# A minibinder against a bacterial putative adenylate cyclase

The target, a bacterial putative adenylate cyclase or one domain of it: MKKARGIEKKCYNIRERVMSMAKEIERKFLVKDNWQPQGAGMKIAQGYLSTVPERTVRVRIKDDKGYLTIKGKNEGISRAEFEYEIPLQDAEALLRLAEQPVLEKTRYLEKQGDFLWEIDVFAGDNEGLVVAEIELPTEETVFSRPSWLGEEVSGDVRYYNANLIKMPYSLWKK

The starting binder, 63 residues long: SENERKIKELEEIIKKMAEQGYDKKLVEALETFLKIIKGVKNEEAQKILIKVLIYIVEKHINQ

A model of the two together, with the target as the first chain:
Amino acid sequence: MKKARGIEKKCYNIRERVMSMAKEIERKFLVKDNWQPQGAGMKIAQGYLSTVPERTVRVRIKDDKGYLTIKGKNEGISRAEFEYEIPLQDAEALLRLAEQPVLEKTRYLEKQGDFLWEIDVFAGDNEGLVVAEIELPTEETVFSRPSWLGEEVSGDVRYYNANLIKMPYSLWKK
Amino acid sequence: SENERKIKELEEIIKKMAEQGYDKKLVEALETFLKIIKGVKNEEAQKILIKVLIYIVEKHINQ
């Protein structure tokens, strides 16, 4: 009989937060072929252990840190949300349980004036897709367009993370 | 507690899966998930995670 059940490694670092209902103004664009990374990217892999609305469980690896996010049932405008930082190795193991495909990308940060662009270079089943995102304080905020900025796809549901997991870029008809 | 009871049952099921020759990487992942669940102190979060692990285990057993 193994003794492994009696040996628990440690308490995980736990950070619990109250659910936020704050609206983000986010615009999403394709990226032209003349773009090049201006630094090291952050590797991101994420997947869902459950997509059931009243018990959504997501695992995300961002660089060398793992995160487990749990969202409970909606109660009006509020929803319990719990997020735990977990060891990278454990997050990698949990991603093997996730609904496939796991979303894989490298995120590059590029500053343009007062604005921060996030450029995601997808891998795996979404290889070939490059998307830039900018978070804005208002819908009317003016920003200068980088030379590499392509067509806006903010309203195109095909580019949402949930849809990229359900219907990966590799399966799109162009 | 209810969570402690379910955790104990899951531990035995996963052990049995290992003995029955289920994929080693799958068993490792299930064991890892259970260890994380045991470390979660918030009972509502733990309950949700337990439900999800039960679902995953049942999916693999039932194929």

The site spans strands, helix and loops of the target. The strands supply Leu49, Val57, Leu68, Ile70, Phe82, Tyr84 and Ile86, and a helix supplies Asp90, Ala93, Leu94, Arg96 and Leu97. Loops add Tyr12, Glu16 and Arg55. The binder meets this largely hydrophobic surface with helix 2, helix 3 and the loop between them.

Nothing here has been assayed: structures and effects on binding are all model predictions. Each variant is made from the parent, the best design so far, and compared with it. Binder residues are spelled out (leucine 49), while target residues take three-letter names (Leu49).

## Helix 2 and its neighbours

The first variant changes isoleucine 36 to tyrosine and glutamate 44 to threonine. Isoleucine 36, in helix 2, rests against target Tyr12, Ile86 and Leu94, and glutamate 44, in helix 3, against Phe82. The model says the pair weakens the interface. It cannot place this variant with confidence, so there are no new contacts to read. The tyrosine ring may be too bulky, but the threonine could also be responsible.

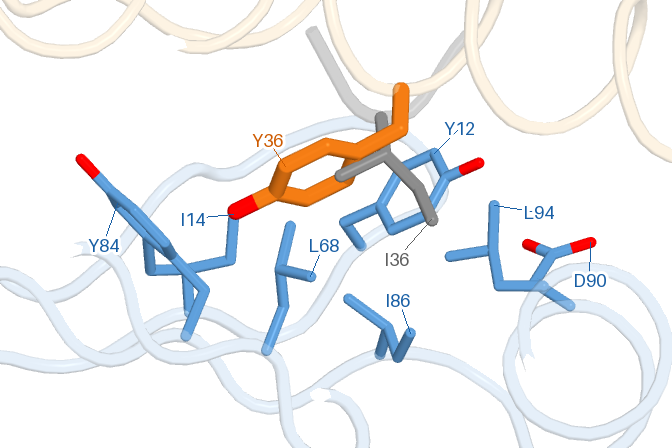
Isoleucine 36 to tyrosine, with the old side chain gray, the new one orange, and target residues including Tyr12, Ile86 and Leu94 blue. Only one of the repeated predictions is pictured each time, with dashes for its possible hydrogen bonds; only those that persist from model to model count as bonds in the text.

The next variant changes the same isoleucine 36 to valine, along with valine 52 to threonine in helix 3, where the old side chain touches target Leu49 and Ser50. Predicted binding is greatly improved, and this becomes the parent. Valine 36 only grazes its surroundings, including Tyr12, Ile86 and Leu94, while threonine 52 sits against Leu49 and Val57. Trimming a carbon at 36 may let the helices settle better, though neither change is tested alone.

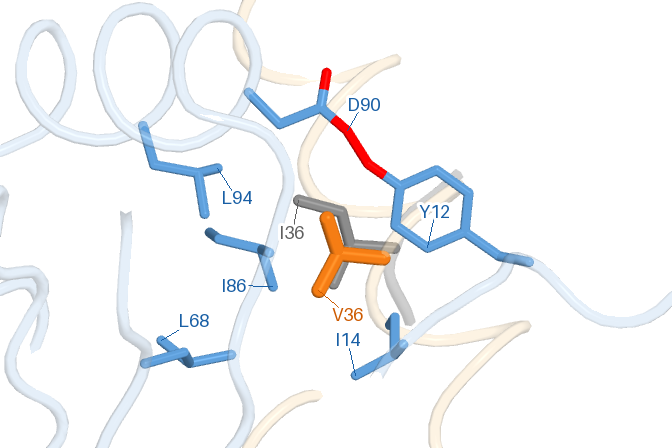
Isoleucine 36 to valine, among target Tyr12, Ile86, Asp90 and Leu94.

Valine 36 to glycine removes that lightly touching side chain, and asparagine 42 to tryptophan replaces a loop residue lying against target Phe82. With both present, the binder's hold is expected to loosen. The binder docks differently: glycine 36 brushes Arg55 and Val57, and tryptophan 42 lies on Leu97 and hydrogen-bonds to its backbone. Either the missing side chain or the large new ring could favor that arrangement.

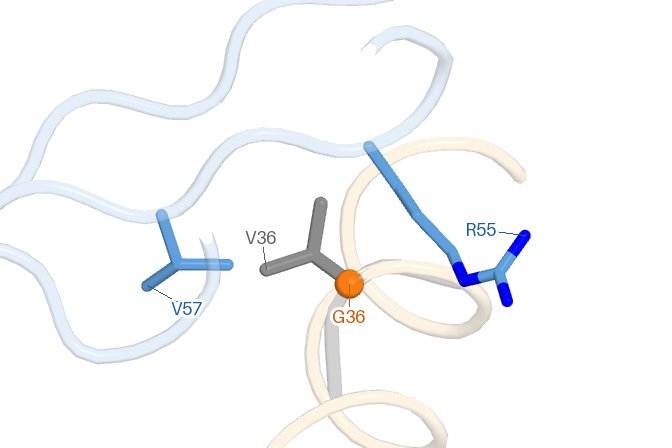
Valine 36 to glycine near target Arg55 and Val57, with the parent laid onto the variant's pose.

## The strand surface around Ile70 and Tyr84

Alanine 45 to glutamate comes with leucine 49 to phenylalanine, both in helix 3. The alanine nestles against target Phe82 and Tyr84, and the leucine covers Val57, Leu68 and Ile70. The model says these changes weaken the interface greatly. Glutamate 45 adds a salt bridge to Arg17 and a hydrogen bond to Tyr84, and phenylalanine 49 keeps the leucine's partners and reaches Tyr84, but asparagine 42 leaves Phe82. Crowding, or the cost of putting a charge among hydrophobic residues, probably outweighs the added contacts.

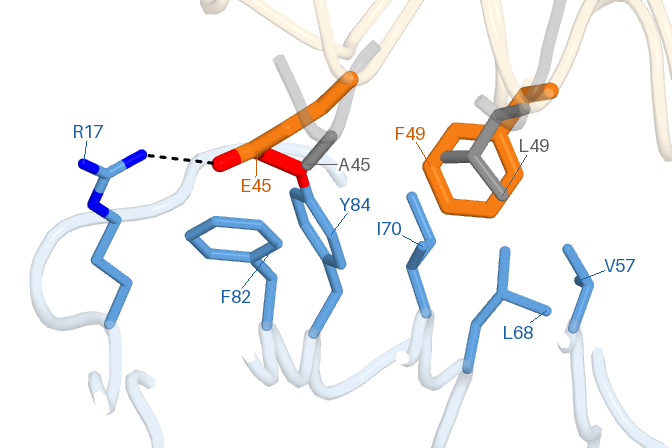
Leucine 49 to phenylalanine and alanine 45 to glutamate, with target Arg17, Ile70, Phe82 and Tyr84.

Another variant changes valine 40 to isoleucine, where the loop meets target Tyr84, and leucine 49 to alanine, over Val57, Leu68 and Ile70. The computed binding is weaker than the parent's. The binder shifts to another pose, in which isoleucine 40 has no lasting partner and alanine 49 just reaches Leu94. Losing the leucine plausibly leaves helix 3 less firmly located on the strands.

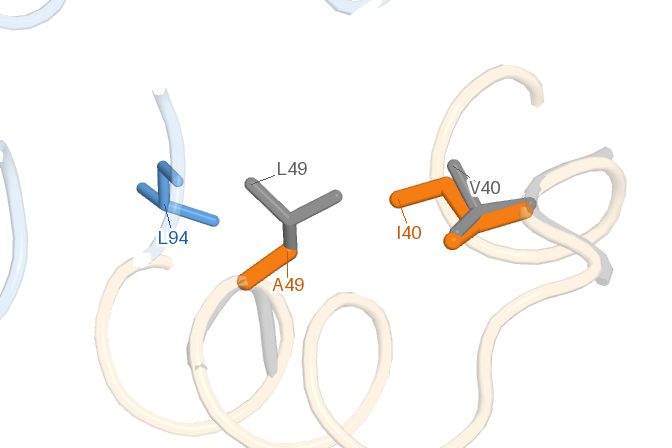
Leucine 49 to alanine and valine 40 to isoleucine, with target Leu94 and the parent laid onto the variant's pose.

Glutamate 28 to glutamine, valine 40 to glutamine and isoleucine 48 to valine come together. In the parent, glutamate 28 in helix 2 forms a salt bridge with target Arg96, valine 40 meets Tyr84, and isoleucine 48 in helix 3 lies against Arg55 and Ile70. Given these changes, the hold is predicted to loosen sharply. Glutamine 28 has no stable contact, glutamine 40 hydrogen-bonds to Tyr84, and valine 48 keeps the same partners. Alanine 45 comes away from Tyr84, so disturbed packing may add to the loss of the salt bridge.

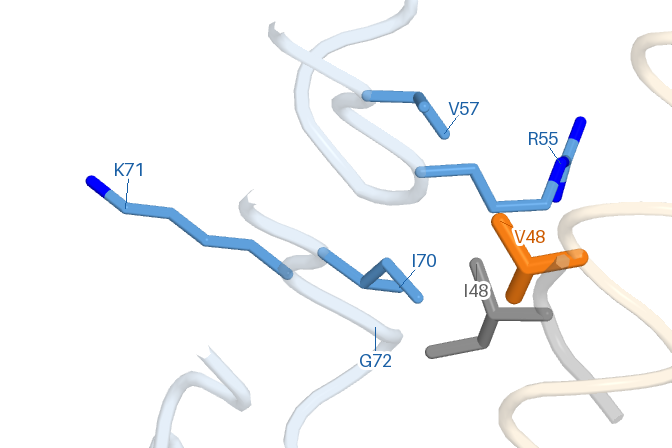
Isoleucine 48 to valine, beside target Arg55, Val57 and Ile70.

## Asp90, Leu97 and the adjoining strands

The next changes are glutamate 28 to lysine, lysine 35 to asparagine and valine 36 to isoleucine, all in helix 2. Glutamate 28 pairs with target Arg96, lysine 35 lies along Tyr12 and pairs with Asp90, and valine 36 makes only light contacts. The model says this set greatly weakens the interface. Isoleucine 36 presses on Ile86, and alanine 29 and isoleucine 56 gain contacts with Ala93 and Leu49 respectively, but positions 28 and 35 disengage. The lost salt bridges are a likely cause, and Arg96 may also repel the new lysine.

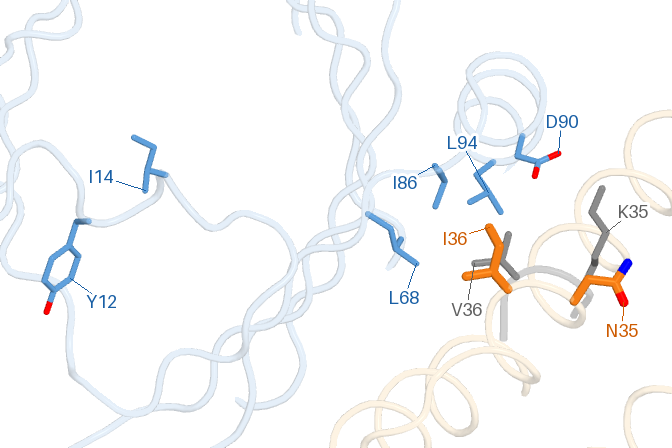
Valine 36 to isoleucine and lysine 35 to asparagine, with target Tyr12, Ile86 and Asp90.

Threonine 32 to leucine alters a helix 2 residue touching target Asp90 and Ala93. It is joined by lysine 35 to glycine, at Tyr12 and Asp90, and isoleucine 48 to methionine, at Arg55 and Ile70. The predicted binding is much weaker. Leucine 32 meets Asp90 and Leu94, methionine 48 extends to Gly72, and threonine 52 gains a hydrogen bond to Arg55, while alanine 45 loses Tyr84. Glycine cannot pair with Asp90 and tends to destabilize helices, which may explain part of the drop.

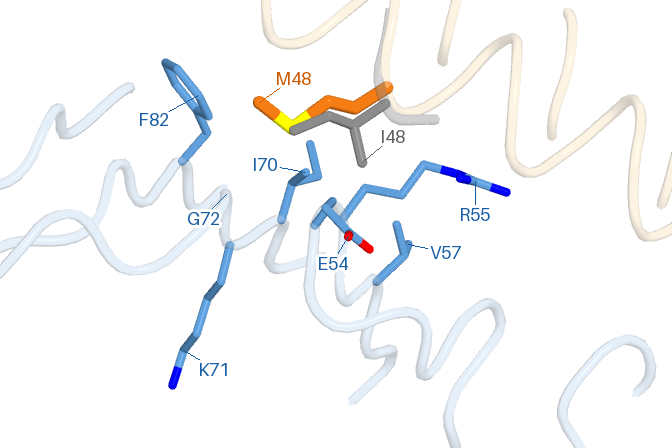
Isoleucine 48 to methionine, with target Arg55, Ile70 and Gly72.

Lysine 35 to histidine and leucine 49 to tyrosine replace the partner of target Asp90 and the side chain covering Val57, Leu68 and Ile70. With these in place, the hold is expected to loosen greatly. The model finds no reliable placement, so contacts cannot explain the result. Histidine is shorter than lysine and mostly uncharged, and tyrosine brings bulk and a hydroxyl to a hydrophobic patch, so either could contribute.

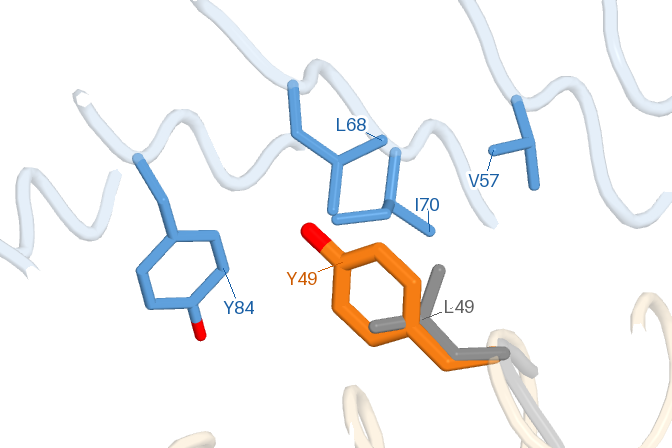
Leucine 49 to tyrosine, laid onto the parent's pose beside target Val57, Leu68, Ile70 and Tyr84.

Alanine 29 to glycine in helix 2 is paired with isoleucine 56 to methionine in helix 3. The alanine rests on target Leu97, and the isoleucine skims Leu49 and Leu97. According to the model, the pair weakens the interface substantially. Methionine 56 packs more closely on both leucines and asparagine 42 gains a hydrogen bond to Glu16, but glycine 29 only grazes the target helix. A lost methyl group and a more flexible helix 2 may outweigh those gains.

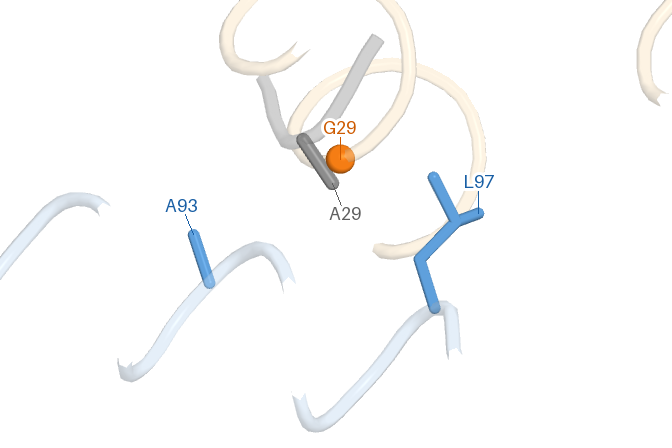
Alanine 29 to glycine, facing target Ala93 and Leu97.

Lysine 35 to glutamine and leucine 49 to asparagine again alter the salt bridge to target Asp90 and the packing on Val57, Leu68 and Ile70. Modelled binding is weakened relative to the parent. Glutamine 35 merely brushes Tyr12 and asparagine 49 keeps only Ile70, although threonine 52 picks up Ser50. The missing charge and a polar amide on a hydrophobic surface are both plausible costs.

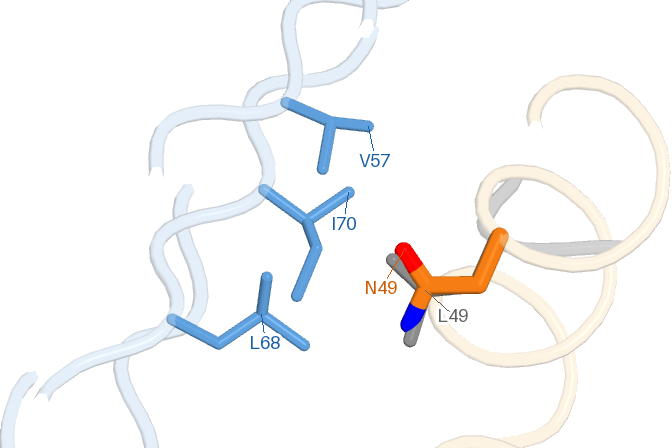
Leucine 49 to asparagine, over target Val57, Leu68 and Ile70.

One variant combines valine 36 to isoleucine, glutamate 44 to leucine and leucine 49 to alanine. The old residues respectively graze the area around target Ile86, touch Phe82, and cover Val57, Leu68 and Ile70. Provided all are present, the hold is predicted to stay about the same, and the parent is kept. Isoleucine 36 packs against Tyr12, Ile86 and Leu94, leucine 44 stays on Phe82, and alanine 49 scarcely reaches Ile70. Lysine 35 loses its salt bridge, and lysine 51 comes near the like-charged Arg55. Hydrophobic packing at 36 and 44 may compensate, so neither leucine 49 nor that bridge appears indispensable.

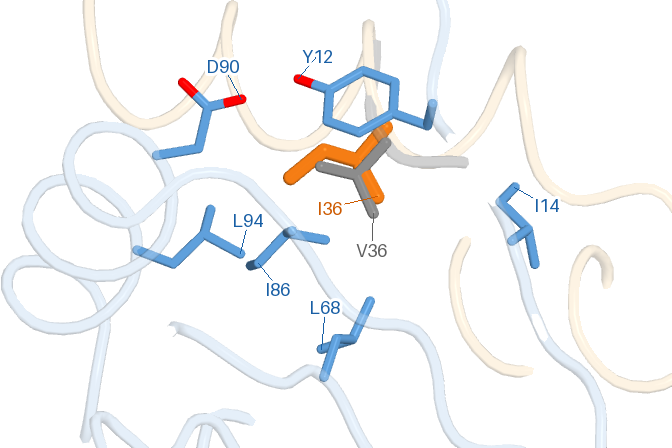
Valine 36 to isoleucine, among target Tyr12, Ile86 and Leu94.

Valine 40 to methionine and glutamate 44 to valine change the residues on target Tyr84 and Phe82. The model says they weaken the interface. The binder sits differently, with methionine 40 just touching Leu49 and valine 44 on Leu97. Methionine may be too long for the spot beside Tyr84, or valine, a poor helix former, may unsettle helix 3.

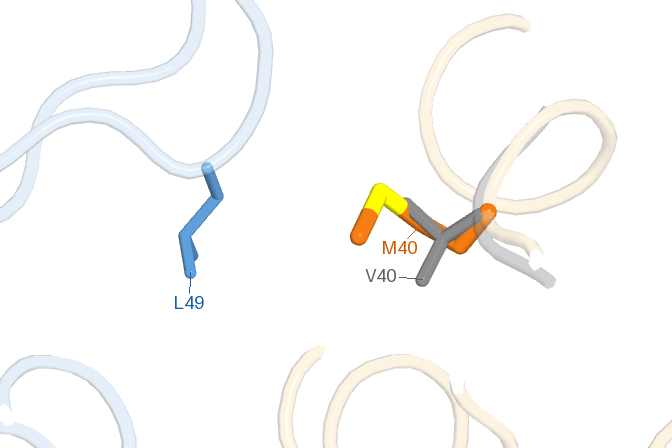
Valine 40 to methionine near target Leu49, with the parent laid onto the variant's pose.

## Arg55 and the target helix

Lysine 25 to leucine, lysine 35 to arginine and isoleucine 48 to leucine are made together. Lysine 25, in helix 2, grazes target Arg96, lysine 35 meets Tyr12 and Asp90, and isoleucine 48 lies on Arg55 and Ile70. Predicted binding is improved, and this variant becomes the parent. Both leucines keep their predecessors' partners, arginine 35 retains the salt bridge without the Tyr12 packing, and threonine 52 gains a hydrogen bond to Arg55. The gain could come from less positive charge near Arg96, better pairing with Asp90 or a better fit at 48.

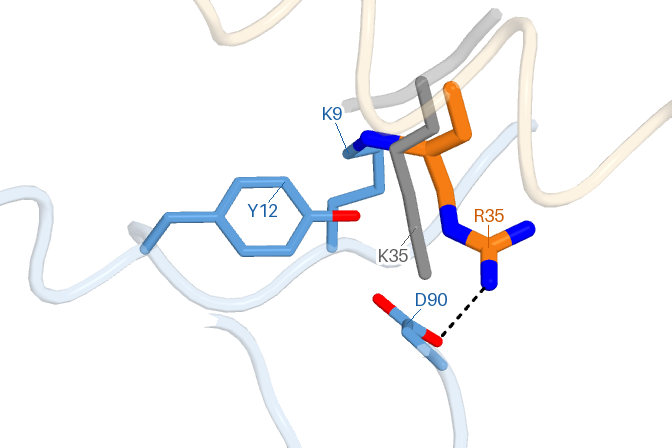
Lysine 35 to arginine, with target Lys9, Tyr12 and Asp90.

On this parent come alanine 29 to serine, valine 40 to isoleucine and tyrosine 55 to lysine. The alanine touches target Leu97 and the valine Tyr84, while the tyrosine, in helix 3, has no regular partner. With this set, the expected hold is about the same, and the parent stays. Serine 29 keeps Leu97 and hydrogen-bonds to Arg96 and the Ala93 backbone. Isoleucine 40 remains on Tyr84, lysine 55 brushes Arg55, and isoleucine 56 gains Leu49. The new hydrogen bonds may only repay the cost of taking the hydroxyl out of water.

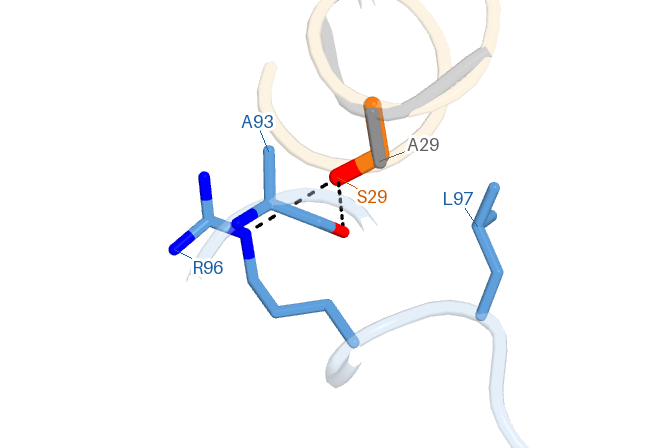
Alanine 29 to serine, facing target Ala93, Arg96 and Leu97.

Lysine 51 to isoleucine and lysine 59 to arginine both fall in helix 3, where the former lysine leans on target Arg55 and the latter has no stable contact. The model says they leave the interface about as strong, and they are not carried forward. Isoleucine 51 still leans on Arg55 and arginine 59 just reaches Leu97, suggesting that the contact at 51 does not need a lysine.

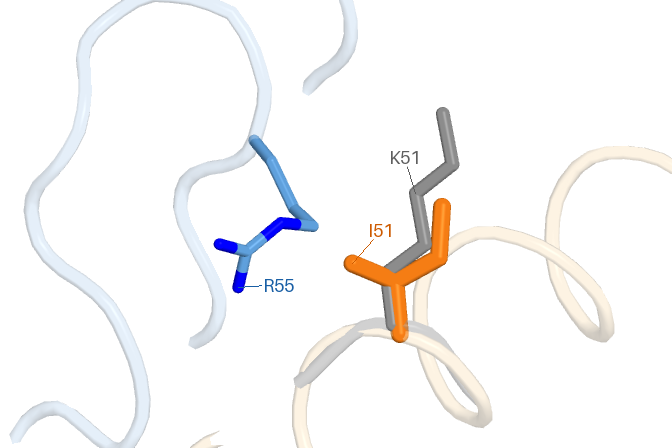
Lysine 51 to isoleucine, beside target Arg55.

Glutamate 28 to aspartate comes with valine 36 to alanine and asparagine 42 to phenylalanine. In this parent, glutamate 28 only grazes target Arg96, valine 36 packs against Tyr12 and Asp90, and asparagine 42 against Glu16 and Phe82. Computed binding is far weaker. In a different pose, aspartate 28 has no lasting partner, alanine 36 brushes Arg55 and Val57, and phenylalanine 42 lies on Leu97. This echoes the glycine and tryptophan variant, suggesting that a very small residue at 36 combined with an aromatic at 42 favors a poorer docking.

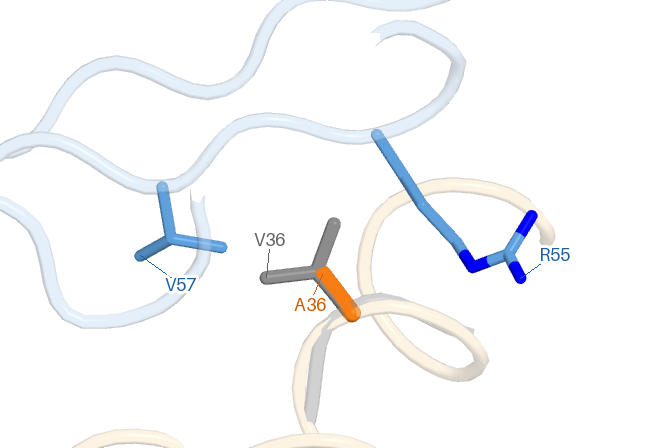
Valine 36 to alanine near target Arg55 and Val57, with the parent laid onto the variant's pose.

Alanine 29 to serine and valine 40 to isoleucine, at target Leu97 and Tyr84, also appear without the change at 55. With just this pair, the hold is predicted to remain about the same, and the parent is retained. Both residues keep their partners, and the serine hydrogen-bonds to the Ala93 backbone. These modest enlargements seem to fit without adding a net benefit.

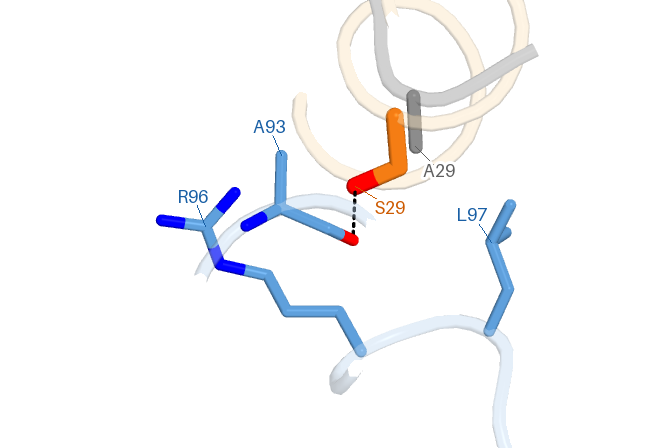
Alanine 29 to serine, with target Ala93, Arg96 and Leu97.

## The whole interface

The best design carries lysine 25 to leucine, lysine 35 to arginine, isoleucine 36 to valine, isoleucine 48 to leucine and valine 52 to threonine. It is predicted to bind far better than the start, with a confidently modelled interface.

Its sequence: SENERKIKELEEIIKKMAEQGYDKLLVEALETFLRVIKGVKNEEAQKLLIKTLIYIVEKHINQ

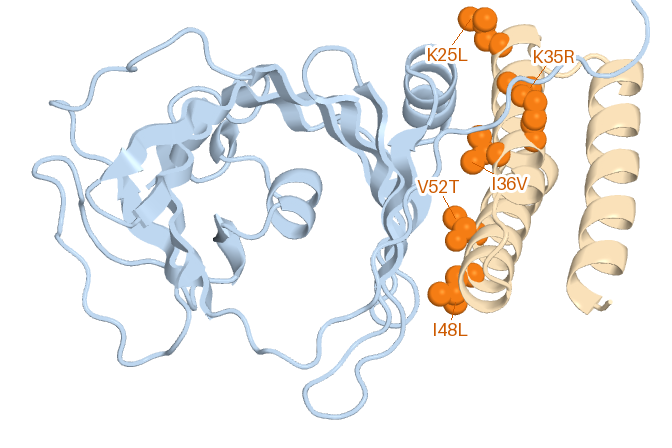
The final complex, with the target pale blue, the binder pale orange and side chains that differ from the start as orange spheres.

The predictions favor a closely fitted hydrophobic face with a few polar partners. On helix 2, that means alanine or serine at 29 against target Leu97, a positive residue at 35 for Asp90, and a medium, branched side chain such as valine at 36. Threonine 32 meets Asp90 and Ala93. Leucine 30 lies on Leu97, and phenylalanine 33 on Leu49, Leu94 and Leu97, though neither is varied.

In the loop and helix 3, the predictions favor valine or isoleucine at 40 on target Tyr84, with asparagine 42 and a small alanine 45 beside Phe82. Leucines at 48 and 49 cover the strands around Ile70, and threonine 52 both packs and hydrogen-bonds to Arg55. Positions 51, 55 and 59 appear tolerant.

The predictions disfavor variants with glycine in helix 2, aromatics at 36, 42 or 49, charged or polar residues at 45 or 49, long side chains at 40, or a neutral residue at 35. Every variant replacing glutamate 28 also fares much worse. Because the changes always come in groups, these are patterns across variants, and no single residue's effect is established by them.